# Side-chain swaps in a minibinder against a Bet v I/Major latex protein domain

The target was a Bet v I/Major latex protein domain-containing protein from Lamiales.

Target sequence: MAVTKFTQEIKVKVSSKRLFKAFGTDAHTVLPKILPNLVKSVDILQGDGGPGTIRQTNFAAGAPHTYLKHKIEHLDAAKHVAKYSLIEGAVLGDKIEKIYYDQKYEDTSDGGCIVKIAGEYHTKGNFQVPEEEIKAHKDEALQTIKRVEEILLAHPDICA

Starting binder sequence: GLLFFSPFFFSRFPLPPKDGKSVPFRSPAKGKPPLTVNVPPDATEEAYQYVRRRLEFYGFEVAALDAAYREAQRRR

Co-folded model of the target and the binder:
Amino acid sequence: MAVTKFTQEIKVKVSSKRLFKAFGTDAHTVLPKILPNLVKSVDILQGDGGPGTIRQTNFAAGAPHTYLKHKIEHLDAAKHVAKYSLIEGAVLGDKIEKIYYDQKYEDTSDGGCIVKIAGEYHTKGNFQVPEEEIKAHKDEALQTIKRVEEILLAHPDICA
Amino acid sequence: GLLFFSPFFFSRFPLPPKDGKSVPFRSPAKGKPPLTVNVPPDATEEAYQYVRRRLEFYGFEVAALDAAYREAQRRR
Repeated sequence: MAVTKFTQEIKVKVSSKRLFKAFGTDAHTVLPKILPNLVKSVDILQGDGGPGTIRQTNFAAGAPHTYLKHKIEHLDAAKHVAKYSLIEGAVLGDKIEKIYYDQKYEDTSDGGCIVKIAGEYHTKGNFQVPEEEIKAHKDEALQTIKRVEEILLAHPDICA
Repeated sequence: GLLFFSPFFFSRFPLPPKDGKSVPFRSPAKGKPPLTVNVPPDATEEAYQYVRRRLEFYGFEVAALDAAYREAQRRR
């Protein structure tokens, strides 16, 4: 087994509290509401939302994924830290066993935050993920975060 | 956190899908559902190659995507 690591920092204009709610603690109500063309539902299959929880995201018709499953490894709601793994989904094909994410949301003085992501591809054999694929993954993450930022800025009541 | 994040390598084919040809892909992993791509009628060569490279990396066969893209090209 091999590990390919990457990091990403994304500056946004919404607070760490609002983003952590949207993607984490309140995702089951928020994501289908604000991303209705992407997220159909978010289900808890095992656990209570804390460490060891298995969470399934079901995607809307027309989205490329049907579903993804994540395992929560660590969650600190007070410090807005989440560590979780993508453990099941079509994109884990024949080369990738899981993708691991260590994420922090840190407030900035302007009322926004910085999202700090440390990711790990866990791959079969000695396969290393090409830089082009890592860049594509980071670009997709950036686009999703910016879309959610846009919606939260337009709707101050959501995840207040 | 971003507990639903994964490689969303289809930003070049935006959602909601435009009218186009939906192309299902068989998952390379046993027991996993297939992936689906909607090829827009105005797909560019650059967007097609971007999606094609990602699909090949994740182990999907791309013959159906190639055929759908050629059909979109014939429509100009």

All structures and outcomes described here were computed, and none was measured in an experiment.

## Step 1: leucine 2 to proline, phenylalanine 5 to aspartate, phenylalanine 57 to arginine

In the binder's N-terminal loop, Leu2 lay against target Phe23 and Gln103 and hydrogen-bonded through its backbone to Tyr84 and Tyr105. Binder Phe5 met target Ala141, Thr144 and Ile145, with a backbone bond to His70. On the binder's first helix, Phe57 covered target Ile96, Phe127, Val129, Pro130 and Glu133.

Predicted binding was much weaker after the three swaps, and no reliable pose emerged. Charges on largely nonpolar surfaces and proline's missing backbone NH were all plausible causes.

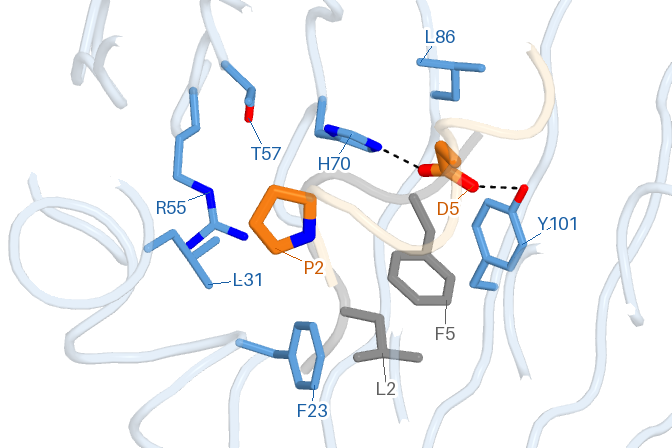
Binder positions 2 and 5 changing to proline and aspartate near target Phe23, His70 and Tyr101, with old side chains gray, new ones orange and target residues blue. These views use one predicted model apiece and draw its polar contacts as dashes; some don't hold up in repeat predictions, and the text doesn't count them.

## Step 2: leucine 2 to proline, phenylalanine 57 to arginine

This step again replaced binder Leu2, beside target Phe23, and binder Phe57, over the patch around target Phe127, but left Phe5 in place. The pair underperformed badly in silico and could not be placed with confidence. The aspartate was therefore not needed for a large loss, although the other two swaps remained unseparated.

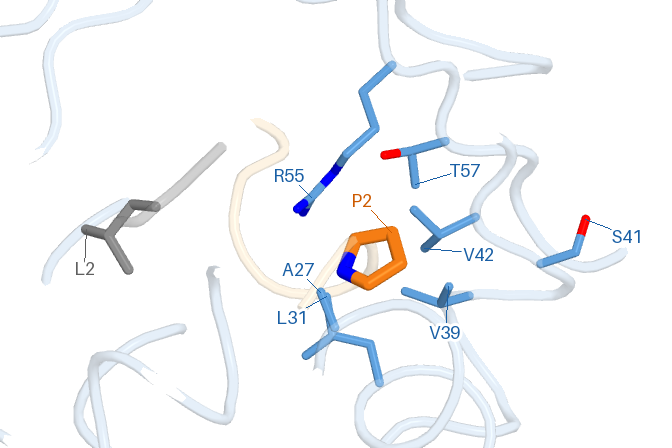
Leucine 2 to proline, overlaid on the earlier pose, near target Leu31, Arg55 and Thr57.

## Step 3: glycine 1 to lysine, phenylalanine 4 to threonine, phenylalanine 10 to glycine

Binder Gly1 shared a backbone hydrogen bond with target Gly24. Further along the loop, Phe4 rested against target Phe23 and Thr144, and Phe10 against target Pro64.

The calculation disfavored this variant, whose pose was uncertain. Removing two rings probably cost nonpolar contact, and lysine may have crowded the terminus.

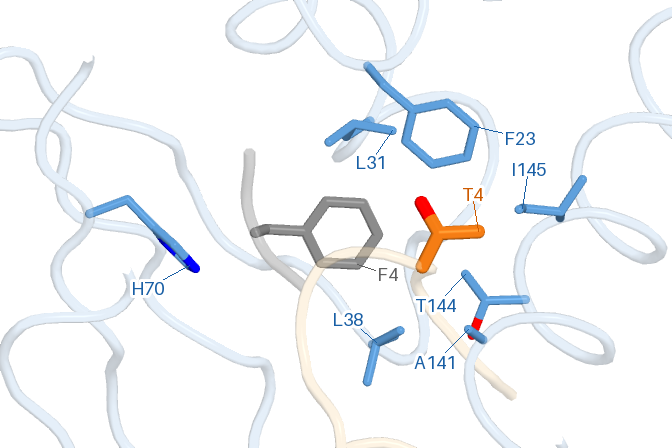
Phenylalanine 4 to threonine, overlaid on the earlier pose, near target Phe23, Leu31 and Thr144.

## Step 4: phenylalanine 5 to glutamine, arginine 54 to methionine

Binder Phe5 leaned on the target helix at Ala141, Thr144 and Ile145, while binder Arg54 formed salt bridges to Glu132 and Glu133 earlier in that helix.

Predicted affinity fell sharply, leaving no dependable pose. Glutamine lacks a ring's broad packing surface and methionine cannot pair with glutamate, so either swap could have been responsible.

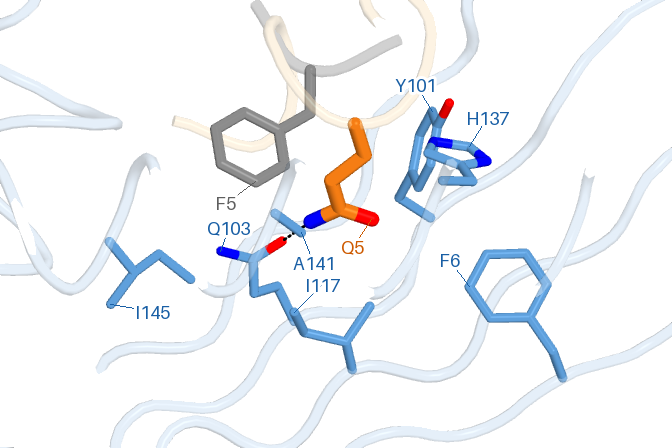
Phenylalanine 5 to glutamine near target Tyr101, His137 and Ala141.

## Step 5: phenylalanine 10 to leucine, arginine 54 to glutamine

Binder Phe10 had touched target Pro64, and binder Arg54 had paired with target Glu132 and Glu133. With both swapped, the design was predicted to bind worse, and its placement was unreliable. Glutamine can hydrogen-bond but is uncharged, so lost salt bridges were a likely factor, possibly along with the smaller side chain at position 10.

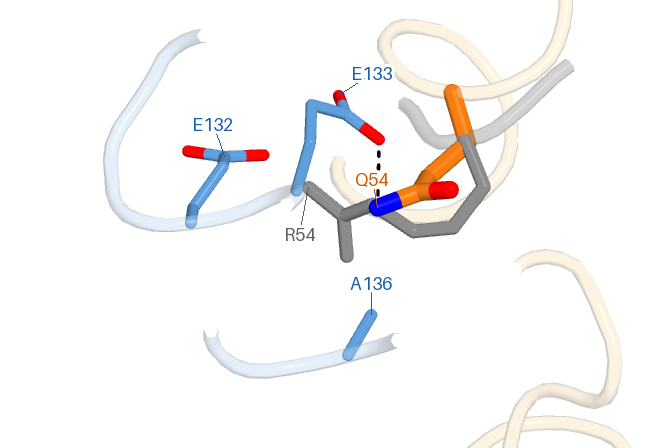
Arginine 54 to glutamine beside target Glu132, Glu133 and Ala136.

## Step 6: serine 6 to isoleucine, leucine 15 to phenylalanine

Binder Ser6 only grazed the target, around His65, Leu68 and Tyr101, and binder Leu15 sat against the target loop at Ala63.

Predicted binding was weaker. Ile6 made only glancing contact and Phe15 found no stable partner. Binder Leu3 also lost its packing against target Arg55, Ile72 and Tyr84, although Leu2 and Phe8 gained contacts. The extra bulk seemed to rearrange the loop without adding useful packing of its own.

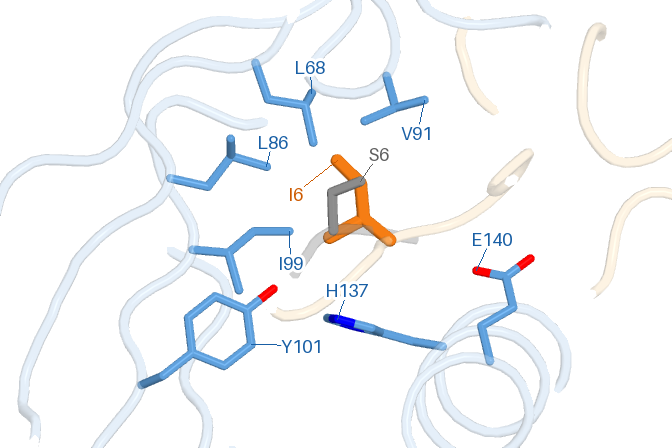
Serine 6 to isoleucine near target Leu68, Tyr101 and His137.

## Step 7: phenylalanine 5 to tyrosine, glutamate 56 to arginine

Binder Phe5 had its backbone bonded to target His70 and its ring against Ala141, Thr144 and Ile145. Glu56, on the binder's first helix, had no consistent target contact.

This variant outperformed the starting design in silico and became the current lead. Tyr5 settled among the target's Phe6, Tyr101, Ile117, His137 and Ala141, and hydrogen-bonded to target Gln8 and, through its backbone, to Tyr101. Arg56 merely brushed target Lys95, while binder Arg54 traded its salt bridge with Glu132 for one with Glu140. The gain may have come from a ring with an added polar partner, or from more positive charge facing an acidic region of the target.

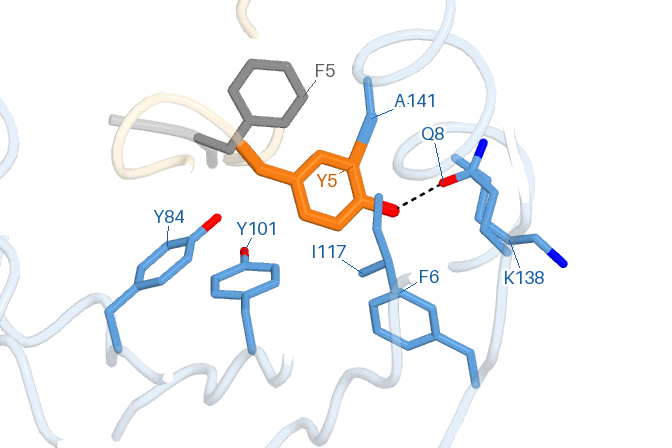
Phenylalanine 5 to tyrosine among target Phe6, Gln8, Tyr101 and Ile117.

## Step 8: leucine 3 to phenylalanine, tyrosine 5 to phenylalanine, phenylalanine 25 to alanine

In the current lead, binder Leu3 packed only against target Arg55, and binder Tyr5 occupied the site by target Gln8 and Tyr101. Phe25, on the binder's first strand, had no lasting contact with the target.

Predicted binding was much stronger, and this design became the current lead, retaining Arg56. Phe3 spread across target Phe23, Gly24, Arg55, Ala82 and Tyr84. Both it and Phe5 made backbone hydrogen bonds to target His70, with the Phe5 ring against His137, Glu140 and Ala141. Binder Phe4 gained target Thr57 and Phe59, while Ala25 stayed out of contact. The larger ring at position 3 probably filled its site better and helped seat the loop, though no variant tested it alone.

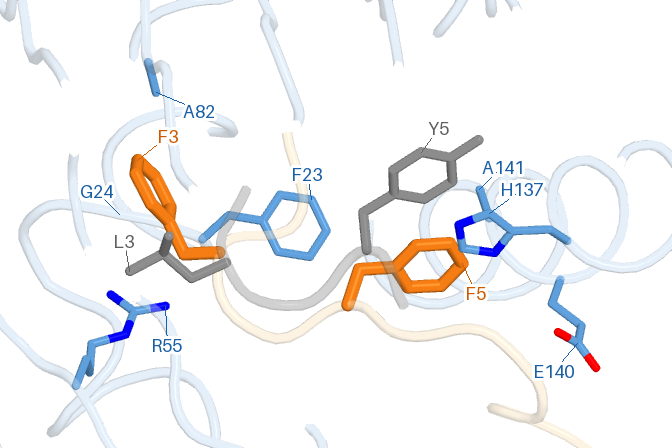
Leucine 3 and tyrosine 5 to phenylalanine, near target Phe23, Arg55, His137 and Ala141.

## Step 9: glycine 1 to leucine, lysine 32 to phenylalanine

Binder Gly1 now made a backbone hydrogen bond to target Tyr105. Lys32, in a later binder loop, lay against target Ala90 and hydrogen-bonded to its backbone.

The swaps were strongly disfavored by the calculation, which found no convincing pose. Phenylalanine cannot supply lysine's side-chain hydrogen bond, and the terminus may have had little room for leucine.

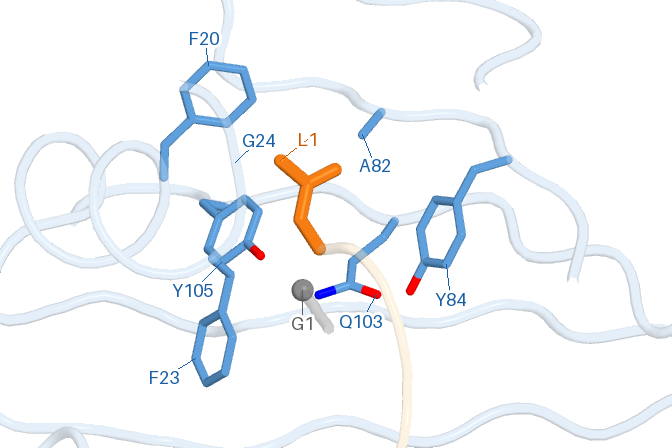
Glycine 1 to leucine near target Phe23, Tyr84 and Tyr105.

## Step 10: phenylalanine 4 to valine, phenylalanine 5 to isoleucine, phenylalanine 8 to histidine

Binder Phe4 nestled among target Phe23, Leu31, Thr57, Phe59 and Thr144, and binder Phe5 lay along target His137, Glu140 and Ala141. Binder Phe8 touched target Pro64, with backbone bonds to His65 and Glu140.

Predicted affinity was far lower. The pose moved, leaving Val4 against target Tyr101, Ile5 against Thr144, and His8 against Val91 and His137. Binder Gly1 and Leu2 lost their backbone bonds to target Tyr105 and Gln103. The smaller, branched side chains likely could not hold the loop as the rings had.

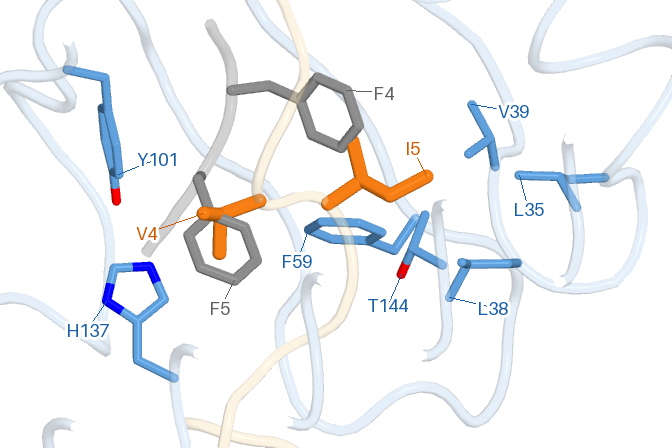
Phenylalanine 4 to valine and phenylalanine 5 to isoleucine near target Phe59, Tyr101 and Thr144, with the old binder overlaid on the new pose.

## Step 11: glycine 1 to phenylalanine, serine 6 to leucine

Binder Gly1 was bonded to target Tyr105, while binder Ser6 hydrogen-bonded to target His65 and touched Leu68.

The variant underperformed the current lead in silico. Neither new side chain did more than skim the target, and binder Phe5 and Pro7 lost their backbone bonds to target His70 and His65. Together with the earlier swaps at these positions, this suggested that small residues let the loop sit closer.

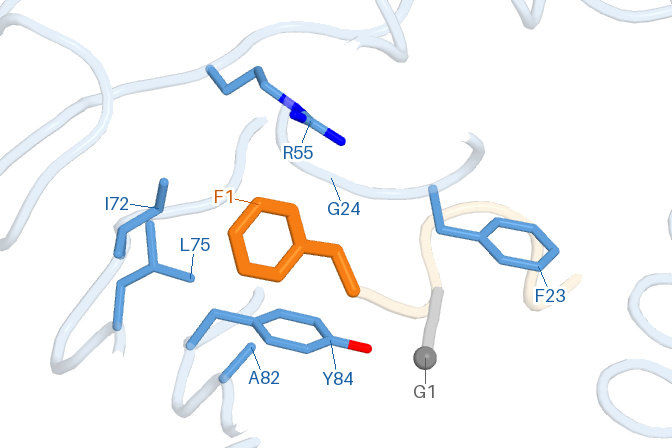
Glycine 1 to phenylalanine near target Gly24, Arg55 and Tyr84.

## Step 12: leucine 15 to tyrosine, arginine 53 to serine, phenylalanine 57 to arginine

Binder Leu15 had no regular target partner in the current lead. Binder Arg53 formed salt bridges to target Glu132 and Glu133, and binder Phe57 rested on target Lys95, Phe127, Pro130 and Glu133.

The result was predicted to bind much worse, with no trustworthy pose. Serine gave up the charge pairing, and arginine was probably a poor match for the ring's mostly nonpolar seat beside a lysine.

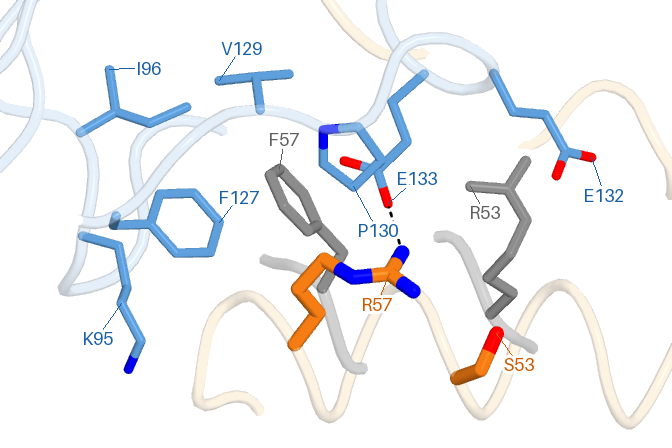
Arginine 53 to serine and phenylalanine 57 to arginine near target Lys95, Phe127, Glu132 and Glu133.

## Step 13: threonine 36 to leucine, phenylalanine 60 to leucine

Thr36, on the binder's second strand, touched target Gly62 and Pro64 and shared a backbone hydrogen bond with the latter. Binder Phe60 lay against target Ala90.

Predicted binding became far weaker, and the pose was unresolved. Threonine's branching suits strands, so leucine may have loosened the backbone pairing, while the smaller residue at position 60 may have covered Ala90 less well.

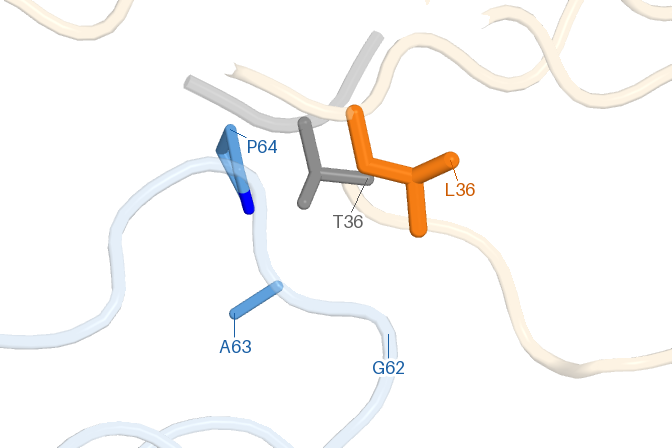
Threonine 36 to leucine beside target Gly62, Ala63 and Pro64.

## Step 14: phenylalanine 8 to leucine, leucine 15 to valine

Binder Phe8 met target Pro64 with its ring and His65 and Glu140 with its backbone. Binder Leu15 made no sustained contact.

Predicted affinity was about the same, and the current lead was kept. Leu8 preserved both backbone bonds and leaned on target Val91, while Val15 reached target Ala63 and Pro64. Binder Ser6 lost its bond to target His65, and Phe10 its contact with target Gln143. Position 8 appeared not to need a ring, although gains and losses may have canceled.

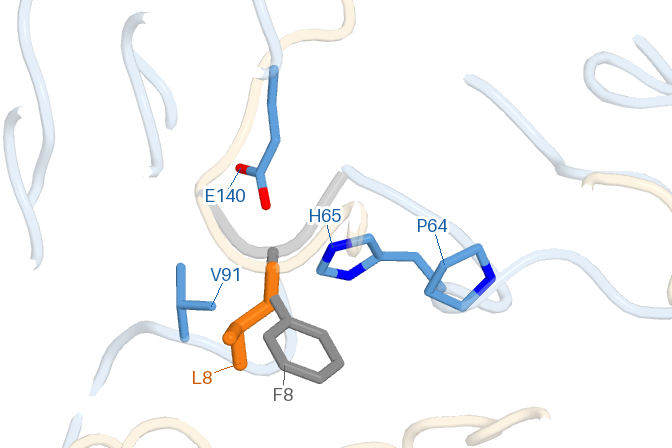
Phenylalanine 8 to leucine near target Pro64, His65, Val91 and Glu140.

## Step 15: phenylalanine 4 to tyrosine, leucine 15 to phenylalanine, proline 33 to arginine

Binder Phe4 filled the site lined by target Phe23, Leu31 and Phe59, Leu15 had no steady partner, and binder Pro33 sat against target Tyr67 and Ala90.

The calculation heavily disfavored the combination. In an altered pose, Tyr4 and Arg33 made only slight contact, and binder Phe3 and Phe5 lost their backbone bonds to target His70. Phe15 did pack against target Leu38 and the Gly62 to Pro64 loop. A hydroxyl may have fitted poorly in the largely nonpolar site at position 4, and losing proline may have loosened its loop.

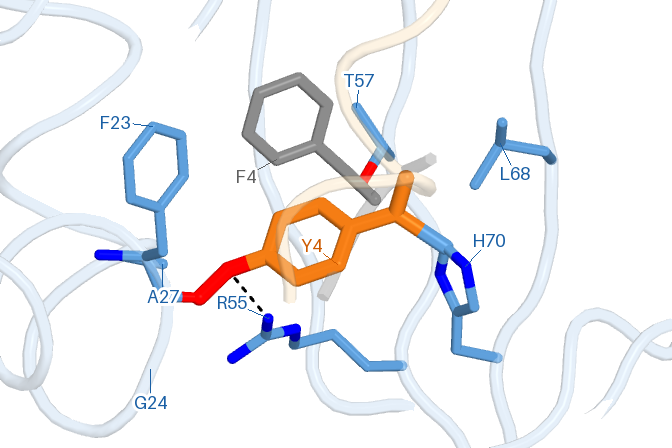
Phenylalanine 4 to tyrosine near target Phe23, Arg55, Leu68 and His70.

## Step 16: phenylalanine 4 to tyrosine, phenylalanine 5 to valine

These swaps replaced neighboring binder rings, Phe4 by target Phe23 and Phe59, and Phe5 by target His137 and Ala141. In silico, the variant underperformed by a wide margin.

Tyr4 moved to the site by target Gln8 and Tyr101 that Tyr5 had occupied in step 7, and Val5 landed on target Phe59 and Leu68. Binder Gly1 and Leu2 lost their bonds to target Tyr105 and Gln103. Tyrosine's attraction to that site may have pulled the loop out of register.

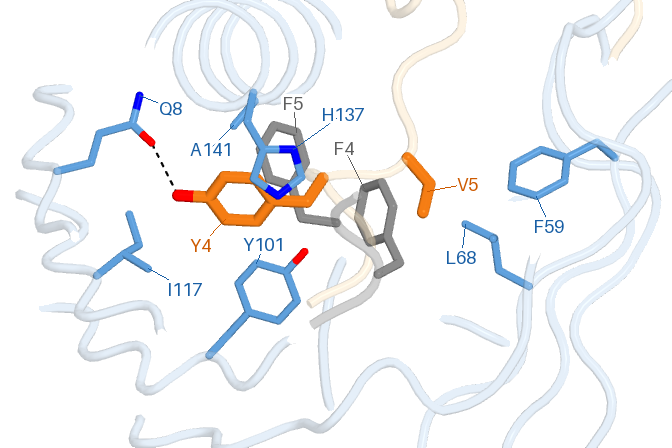
Phenylalanine 4 to tyrosine and phenylalanine 5 to valine near target Gln8, Phe59 and Tyr101, with the old binder overlaid on the new pose.

## Step 17: leucine 35 to tyrosine, threonine 36 to leucine, arginine 54 to methionine

On the binder's second strand, Leu35 touched target His65 and Ala90, and Thr36 paired with the backbone of target Pro64. Binder Arg54 formed salt bridges to target Glu133 and Glu140.

Predicted affinity dropped steeply, and no credible pose was found. The swaps plausibly disturbed both the strand contact and the charge pairing.

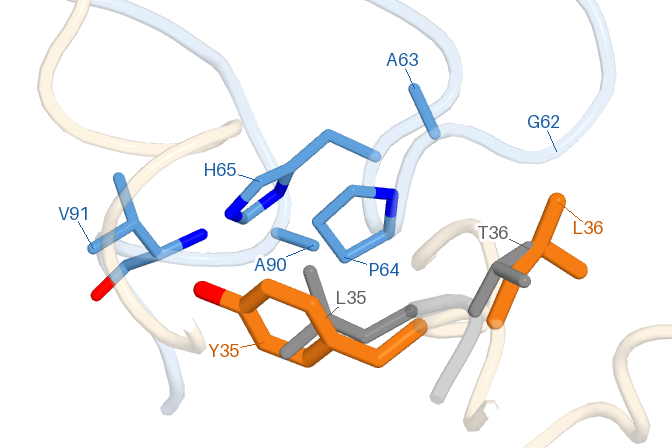
Leucine 35 to tyrosine and threonine 36 to leucine near target Pro64, His65 and Ala90.

## Step 18: leucine 15 to phenylalanine, glycine 59 to phenylalanine

Binder Leu15 lacked a consistent contact, and Gly59, just past the binder's first helix, only brushed target Asp94.

This design was predicted to bind far worse and had no well-defined pose. The old contacts did not explain the loss, though glycine often permits turns that other residues strain.

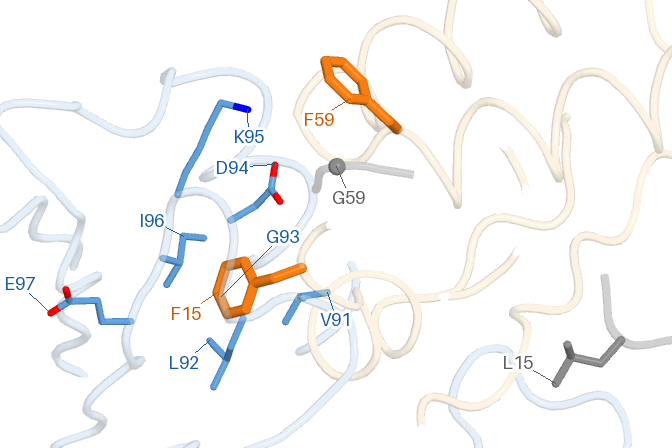
Leucine 15 and glycine 59 to phenylalanine, overlaid on the earlier pose, with target Gly93, Asp94 and Lys95.

## The resulting design and the target's preferences

The best design overall came from step 8, with much stronger predicted binding than the start and a confidently modelled interface. It carried leucine 3 to phenylalanine, phenylalanine 25 to alanine and glutamate 56 to arginine, with position 5 back at phenylalanine.

Final binder sequence: GLFFFSPFFFSRFPLPPKDGKSVPARSPAKGKPPLTVNVPPDATEEAYQYVRRRLRFYGFEVAALDAAYREAQRRR

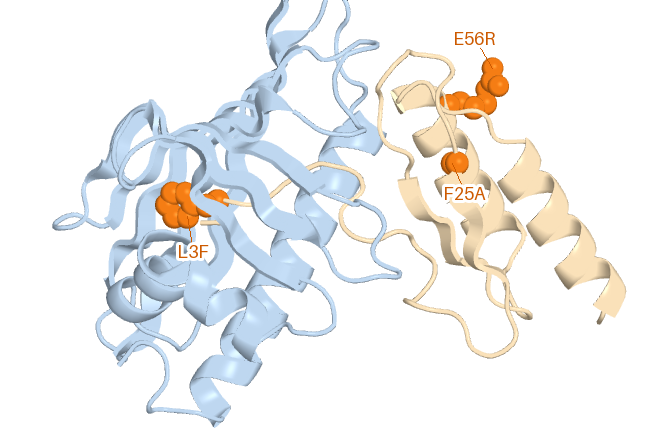
The final complex, with the target pale blue, the binder pale orange and side chains that differ from the start as orange spheres.

Most preferences were inferred from combined swaps. The predictions favored a binder loop with leucine at position 2 and phenylalanines at 3, 4 and 5, covering target Phe23, Arg55, Phe59 and the His137 to Ile145 helix, with backbone bonds to target His70. Small residues suited binder positions 1 and 6, while leucine at 8 and valine at 15 were tolerated together.

Beyond that loop, the calculations favored binder Arg53 and Arg54 facing target Glu132, Glu133 and Glu140, and a ring at position 57 against target Phe127 and Pro130. They also favored keeping binder Lys32, Pro33, Leu35, Thr36 and Phe60 along the target loops around Pro64 and Ala90.

The disfavored designs suggested avoiding proline at binder position 2, tyrosine or smaller residues at 4, nonaromatic residues at 5, neutral residues at 53 and 54, arginine at 57, and added bulk at 1, 6, 15, 36 and 59.